# Minibinder substitutions against a bacterial methylated-DNA–protein-cysteine methyltransferase

The starting design is a 64-residue minibinder whose two helices and N-terminal loop sit against a bacterial methylated-DNA–protein-cysteine methyltransferase, a DNA repair protein.

Target: MSHDGPLEDPTHPTQAGPPAPRAALIIPSLIGPLALTTRDGGSLATIEFLNDGDPGSELGWHGKGFPPAVLQDTADQLADYFAGERQEFDLRLAPRGTDFHRRVWAELQLIPWGETITYGQLAIRLGLPVSAARAVGSANGANPIPVVIPCHRVIGADGTLTGYAGGLPRKAALLGLEGIAHELDQLPLF

Starting design: MFLNYDPSGMSKERLESIIEPFRKALKGISPLFKNPDDATKEDKDFYKNLKKVLKELEKELKKK

Folding the sequences together gives this model.
């Protein structure tokens, strides 16, 4: 018996056994291990931050057969980015989210390496009032492909980092890598 | 894991190329730790590990 599948309940249908962990390519980086995934084998679906010792954090391919080429491409481009040799990514992306989420994430991709904008500025770029900064910030934080979709480049109006799914040290490290550390010390606009 | 390779096996040129990104990243992080009492243990460990890696890389570079 490869699986002890749960009994089917017609009012609460269950999957055939527990969902398998999604296959991932685990790579090293100066912000810790990164787990790269694809759903379709041709587009990058997620990048997840891991800590050393986390379950599944060992480097390498955690899946059947060979890692899909898109994940190898992602790993190569991220290695160049962390070495300071790449500023833009050339990858097919398939982030899942609402239409609003995807609009925000598309706008993030227009923020150049080495630059930041505020949450209010991001709202304005989307054709929204500054008062939408909280909703835009929530979508920014829900980014499933951090680093490649540069949610770390959005900061508070006062220059504070405010938040990051991978934690503030990772956000600050990415900004530092991009030469923005001096801006973190500046007094923010009110 | 911050590095995939043992730095003792890297060339001088390789070490120089990867040390600068670590310096830049640490320059970005260090202001968060001006008051370490406000930082979580996880954040402190991340910062400590990154500093340790940079120190090891710089030590290996001096050997070249």

The binder's Phe2, Phe22, Ala25 and Phe46 gather around the target's Leu30–Ile31 loop, while its Ile29 and Leu32 lie along the target helix bearing Pro169. All structures and effects here come from a prediction model and may not reflect real binding.

Each trial is compared with the reference, the best design so far. Substituted residues always belong to the binder.

## Leu32→Met, Phe46→Met

Leu32 touches target Leu168, Pro169 and Ala172; Phe46 touches target Ile31, Pro169 and Arg170. The result is a large predicted loss. Met32 trades Ala172 for target Leu189 and Phe190. Met46 keeps the same partners, but a flexible chain may fill this spot less well than a ring.

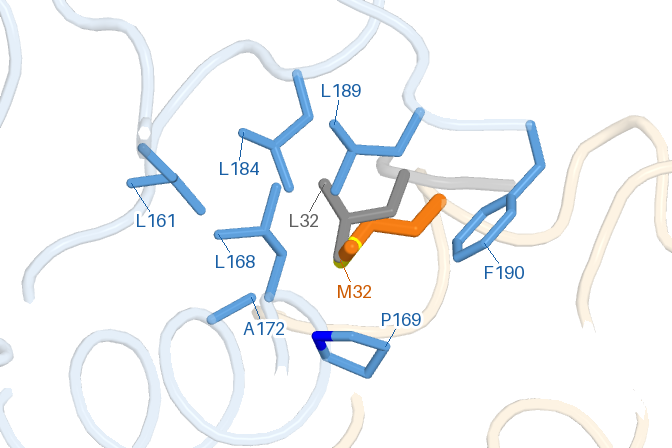
Leu32→Met near target Leu168, Pro169 and Phe190, with the old side chain gray, the new one orange and target residues blue. In every panel, a dashed line is a polar contact in that particular model; the discussion ignores those that don't recur across predictions.

## Leu3→Arg, Lys27→Asn, Phe46→Leu

Leu3 grazes target Pro28, Lys27 hydrogen-bonds to target His182, and Phe46 spans the target's loop and helix. Predicted affinity is much lower. The pose shifts, and although Arg3's backbone bonds to target Asp52, Asn27 has no steady partner and Leu46 loses target Ile31. Leucine may be too short to bridge the two surfaces.

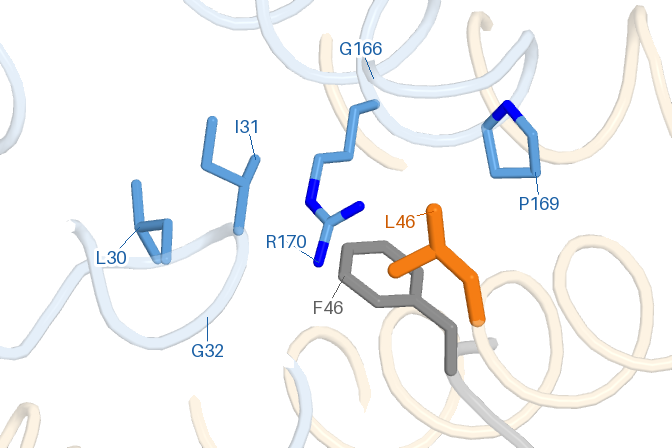
Phe46→Leu beside target Ile31, Pro169 and Arg170.

## Lys27→Asp, Phe33→Tyr, Phe46→Tyr

Lys27 meets target Ala181 and His182, and both phenylalanines touch target Pro169. This variant is predicted to bind far worse, with no reliable placement. Burying hydroxyls at a nonpolar site could be costly, though the charge reversal may also matter.

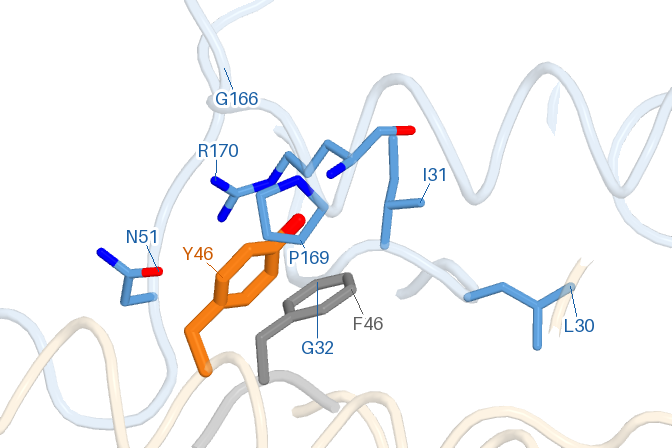
Phe46→Tyr with target Ile31, Pro169 and Arg170.

## Ala25→Glu, Lys27→Arg, Leu50→Gln

Ala25 nestles against target Leu30 and Ala173, Lys27 bonds to target His182, and Leu50 brushes target Leu30. The combination is expected to hurt badly. No dependable pose emerges; glutamate plausibly brings too much bulk and charge into a snug, greasy space.

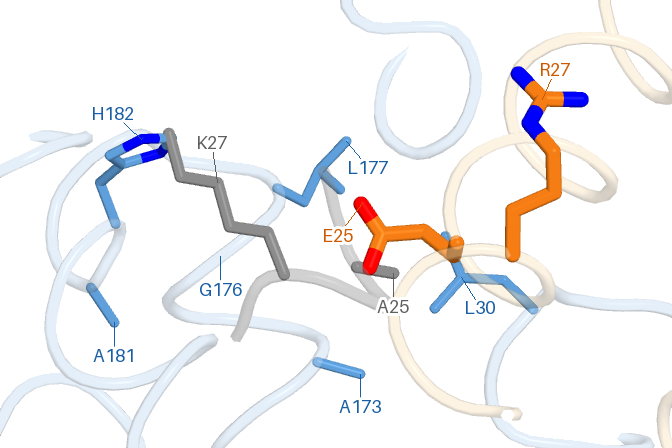
Ala25→Glu and Lys27→Arg near target Leu30, Ala173 and His182.

## Phe2→His, Ala25→Val, Asp43→Phe

Phe2 covers target Leu30 and Ile31, Ala25 also meets Leu30, and Asp43 rests on target Pro169. These substitutions are computed to be strongly unfavorable, leaving the binder's position uncertain. Crowding by branched valine is one of several possible causes.

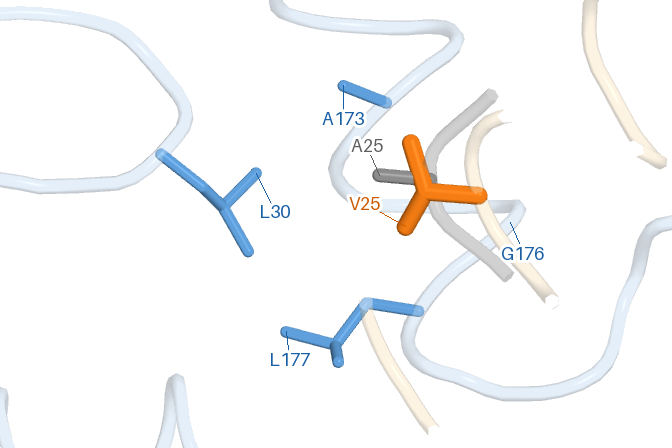
Ala25→Val beside target Leu30 and Ala173.

## Phe22→Asn, Phe33→Leu

Phe22 lies on target Leu30, and Phe33 on target Pro169. A large predicted loss follows, without a trustworthy pose. Removing both rings may weaken the interface, the binder's own core, or both.

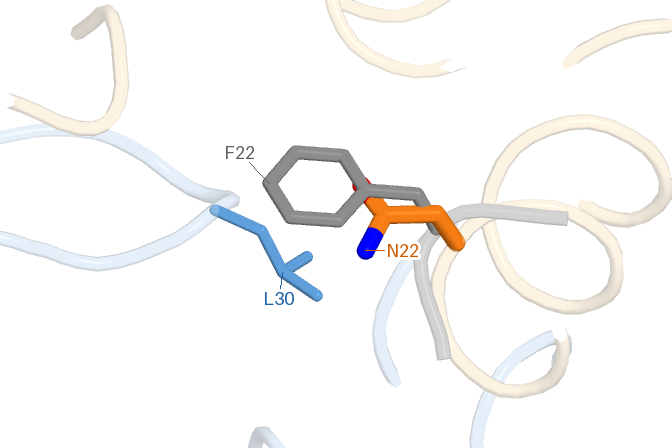
Phe22→Asn next to target Leu30.

## Phe2→Asn, Leu32→Lys, Glu42→Asp

Phe2 touches the target's Leu30–Ile31 loop, Leu32 lies by target Leu168, and Glu42 hydrogen-bonds to target Asn51. Predicted affinity falls sharply. The model cannot place the binder with confidence, perhaps because polar groups now face two hydrophobic patches.

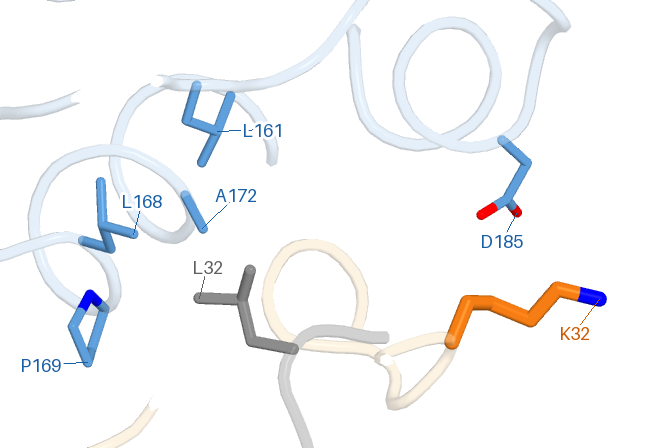
Leu32→Lys, laid onto the earlier design's pose, near target Leu168, Pro169 and Ala172.

## Lys24→Tyr, Asp43→Glu

Lys24 skims target Gly176 and Leu177, while Asp43 contacts target Pro169. The pair is predicted to bind much worse. Tyr24 settles on Leu177 and Glu43 retains Pro169, but hydrogen bonds to target His182 and Asn51 disappear as other contacts form. This exchange does not clearly explain so large a drop.

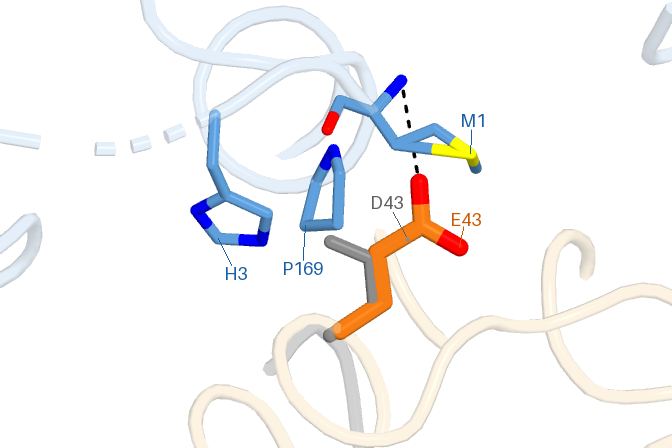
Asp43→Glu with target Met1, His3 and Pro169.

## Phe2→Met, Ala25→Gln

Both original residues touch target Leu30, with Phe2 also reaching target Ile31 and Ala25 target Ala173. The change is computed to be highly unfavorable, and no convincing pose remains. Glutamine may be too large for position 25, though the lost ring could contribute.

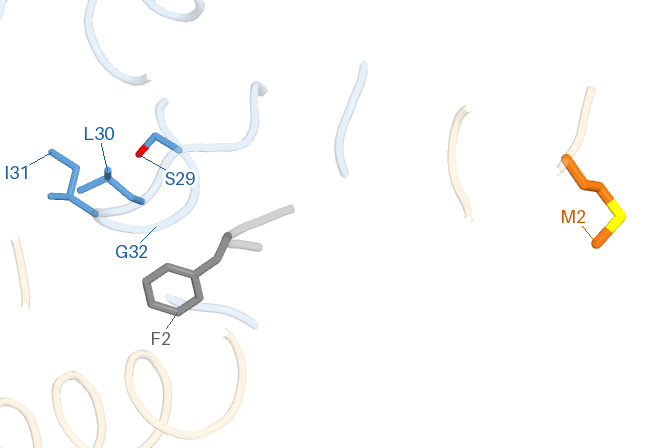
Phe2→Met, laid onto the earlier design's pose, beside target Leu30 and Ile31.

## Pro21→Ala, Pro31→Glu, Lys51→Tyr

Pro21 touches target Phe82, Ala83 and Leu177, Pro31 grazes target Asp185, and Lys51 has no steady partner. Together the substitutions give a predicted gain and become the reference.

Ala21 keeps only Ala83, Glu31 hydrogen-bonds to the side chain and backbone of target His182, and Tyr51 lies against target Leu187 and Leu189. Binder Arg14 gains salt bridges to target Asp80 and Glu85, and binder Ser17 bonds to Glu85, while binder Lys27 and Glu42 lose their hydrogen bonds. Removing prolines may steady the first helix, and tyrosine offers the target's hydrophobic tail a broad surface, but the credit cannot be divided.

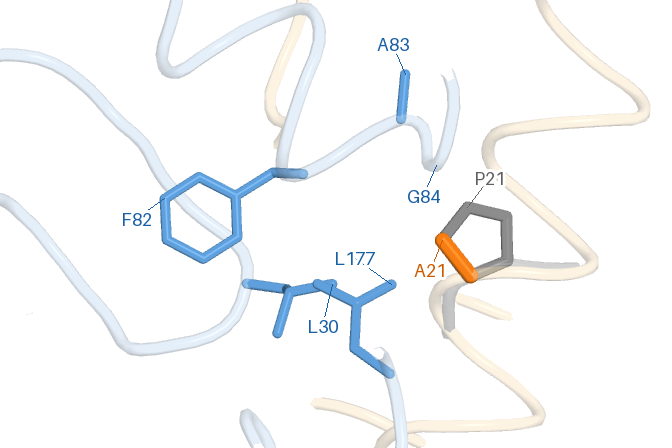
Pro21→Ala near target Phe82, Ala83 and Leu177.

## Ala25→Leu, Lys44→Arg

Ala25 sits against target Leu30 and Ala173; Lys44 makes no consistent contact. Predicted affinity is lower. Leu25 keeps both partners and Arg44 brushes target Phe190, but binder Ile29 loses target Ala172. The larger side chain at 25 may wedge the helices apart.

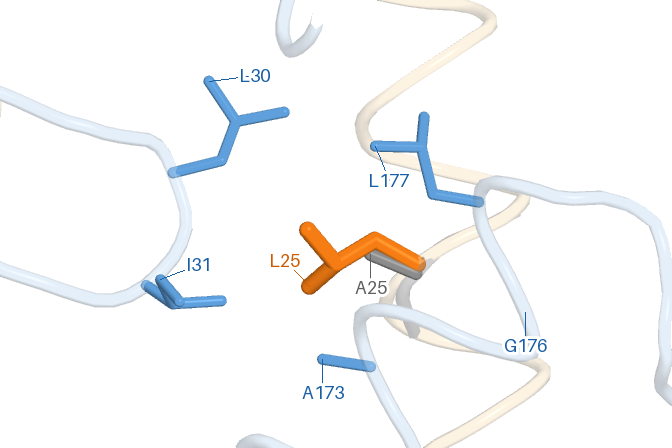
Ala25→Leu among target Leu30, Ala173 and Leu177.

## Asp43→Leu, Lys48→Arg

Asp43 touches target Pro169, and Lys48 target Phe190. Predicted binding is essentially unchanged, so the reference stays. Leu43 keeps Pro169, while Arg48 leaves Phe190 and binder Leu32 loses Pro169. Position 43 apparently does not need its charge.

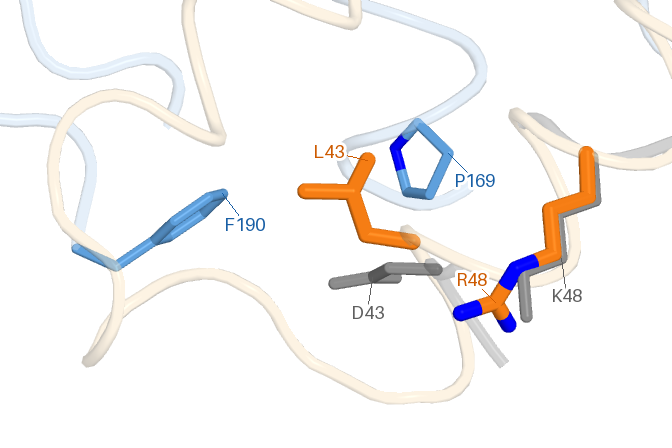
Asp43→Leu and Lys48→Arg with target Pro169 and Phe190.

## Leu26→Ile, Leu32→Ala, Leu50→Phe

Leu26 meets target Leu187, Leu32 the target helix at Leu168, and Leu50 target Leu30. The computed effect is about neutral, and the set is not kept. Ile26 and Ala32 largely withdraw, while Phe50 retains Leu30. Binder Phe33 moves onto target Leu168 and Pro169, possibly compensating.

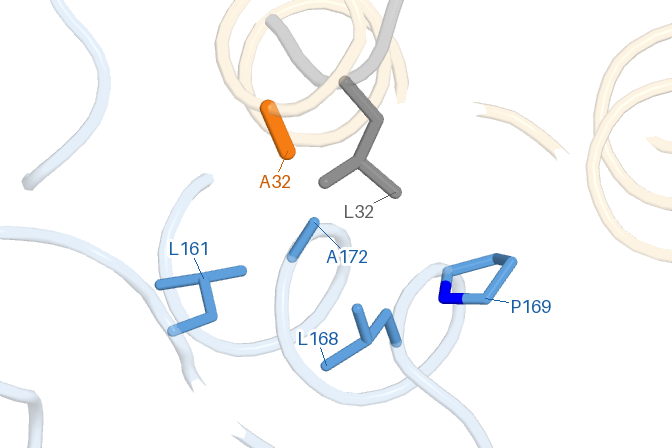
Leu32→Ala near target Leu168, Pro169 and Ala172.

## Glu31→Tyr, Phe46→Gly

Glu31 bonds to target His182, and Phe46 covers target Ile31, Pro169 and Arg170. This pair is expected to hurt severely. The binder adopts a different pose in which both new residues make only glancing contact. Glycine probably leaves a hole and loosens the helix, on top of the lost His182 bonds.

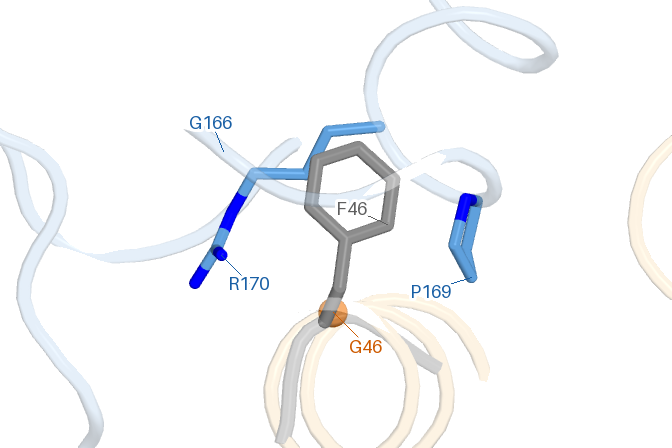
Phe46→Gly, with the old binder laid onto the new pose, near target Gly166, Pro169 and Arg170.

## Ala25→Gly, Leu32→Met, Asn49→Ser

Ala25 touches target Leu30 and Ala173, Leu32 the target's Leu168 patch, and Asn49 just reaches target Asp52. Predicted affinity holds level, leaving the reference in place. Gly25 only skims the target, Met32 keeps leucine's partners, and Ser49 has none. Position 25 seems to tolerate shrinking. Met32's acceptance here also points to Phe46→Met in the first trial, though the references differ.

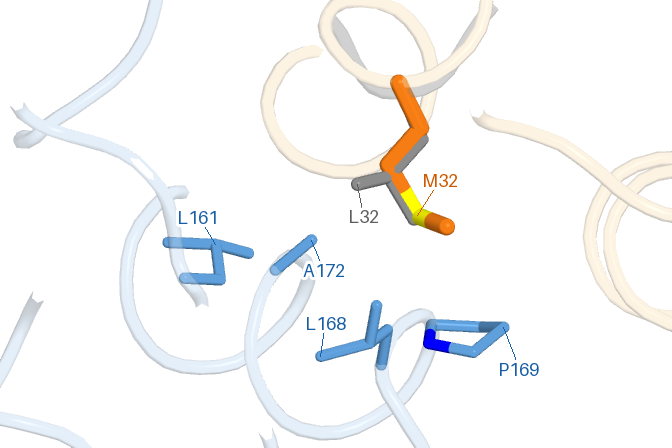
Leu32→Met against target Leu168, Pro169 and Ala172.

## Met1→Gly, Asp43→Asn

Met1 rests on target Leu59, and Asp43 on target Pro169. The variant is predicted to bind better and becomes the reference. Gly1 merely brushes target Asp52, Asn43 keeps Pro169, and binder Lys44 gains target Phe190. A neutral amide may suit this nonpolar neighborhood, but neutral leucine brought no gain earlier, so the cause is uncertain.

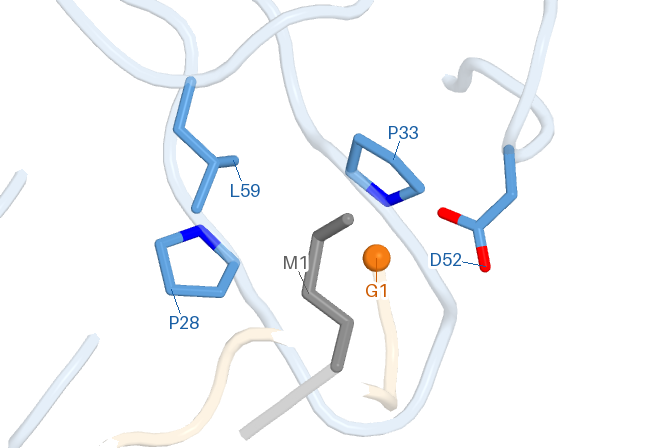
Met1→Gly near target Pro28, Asp52 and Leu59.

## Leu3→Pro, Ile18→Leu, Lys44→Ile

Leu3 has no steady partner, Ile18 touches target Ala83, and Lys44 target Phe190. No real change is predicted, and the set is dropped. Pro3 meets target Ser29 and Leu30 to no evident benefit. Leu18 and Ile44 keep the old partners, suggesting that other aliphatic surfaces serve equally well.

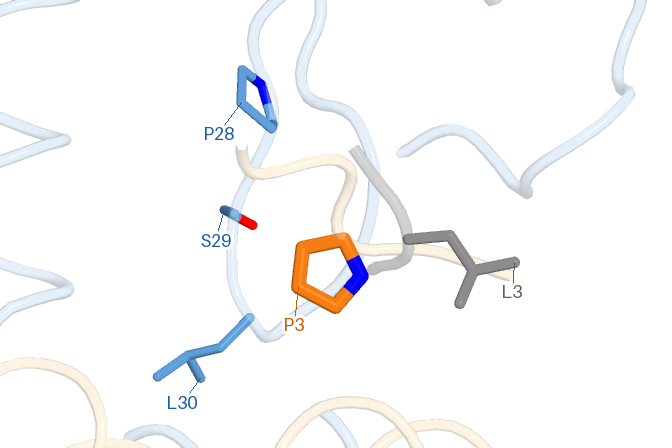
Leu3→Pro, with the old binder laid onto the new pose, beside target Pro28, Ser29 and Leu30.

## Lys27→Ala, Leu50→Val

Lys27 now lies on target Leu184, and Leu50 on target Leu30. Trimming them is computed to make little difference, so the reference stands. Both contacts become faint, and binder Lys34 loses its bond to target His182. These interactions appear peripheral in this design.

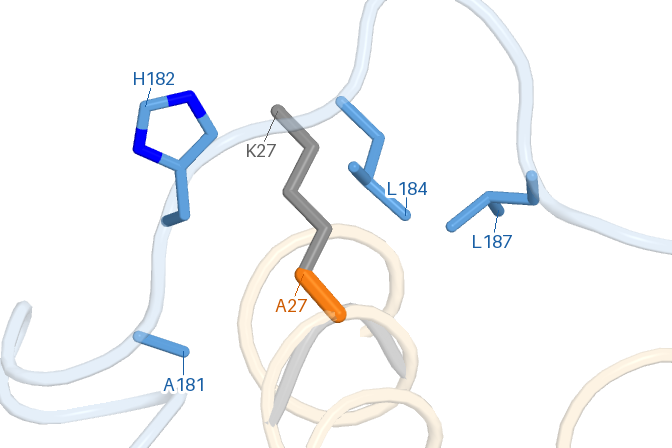
Lys27→Ala near target Ala181, His182, Leu184 and Leu187.

## The final design and the target's preferences

The best design carries Met1→Gly, Pro21→Ala, Pro31→Glu, Asp43→Asn and Lys51→Tyr. It is predicted to bind far better than the start, with a confidently modelled interface.

Final design: GFLNYDPSGMSKERLESIIEAFRKALKGISELFKNPDDATKENKDFYKNLYKVLKELEKELKKK

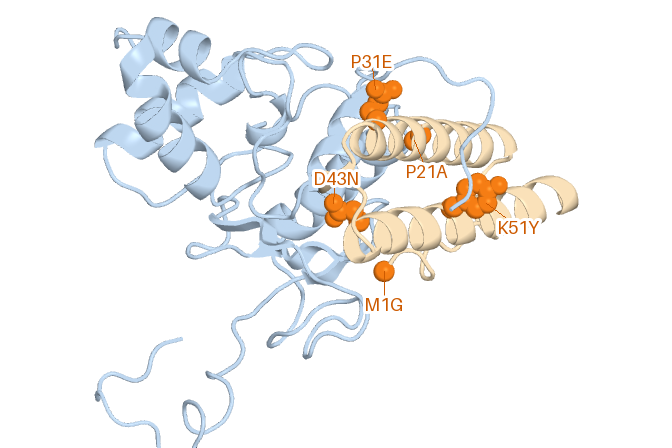
The final complex, with the target pale blue, the binder pale orange and side chains that differ from the start as orange spheres.

The predictions favor a hydrophobic center: binder Phe46 across target Ile31, Pro169 and Arg170, binder Phe22 on target Leu30, and binder Ile29 on the neighboring target helix. Binder position 25 appears to need alanine or glycine, position 32 a nonpolar residue, and position 43 does best in a design with asparagine.

Around that center, they favor binder Tyr47 and Tyr51 on the target's Leu187–Phe190 tail, binder Glu31 at target His182, and binder Arg14 at target Asp80 and Glu85, with the first helix free of prolines at 21 and 31.

They disfavor enlarging binder position 25, placing polar residues at 32 or 50, and replacing Phe2, Phe22, Phe33 or Phe46. Every trial changes several residues at once, so these preferences remain inferences, firmest at positions 25 and 46.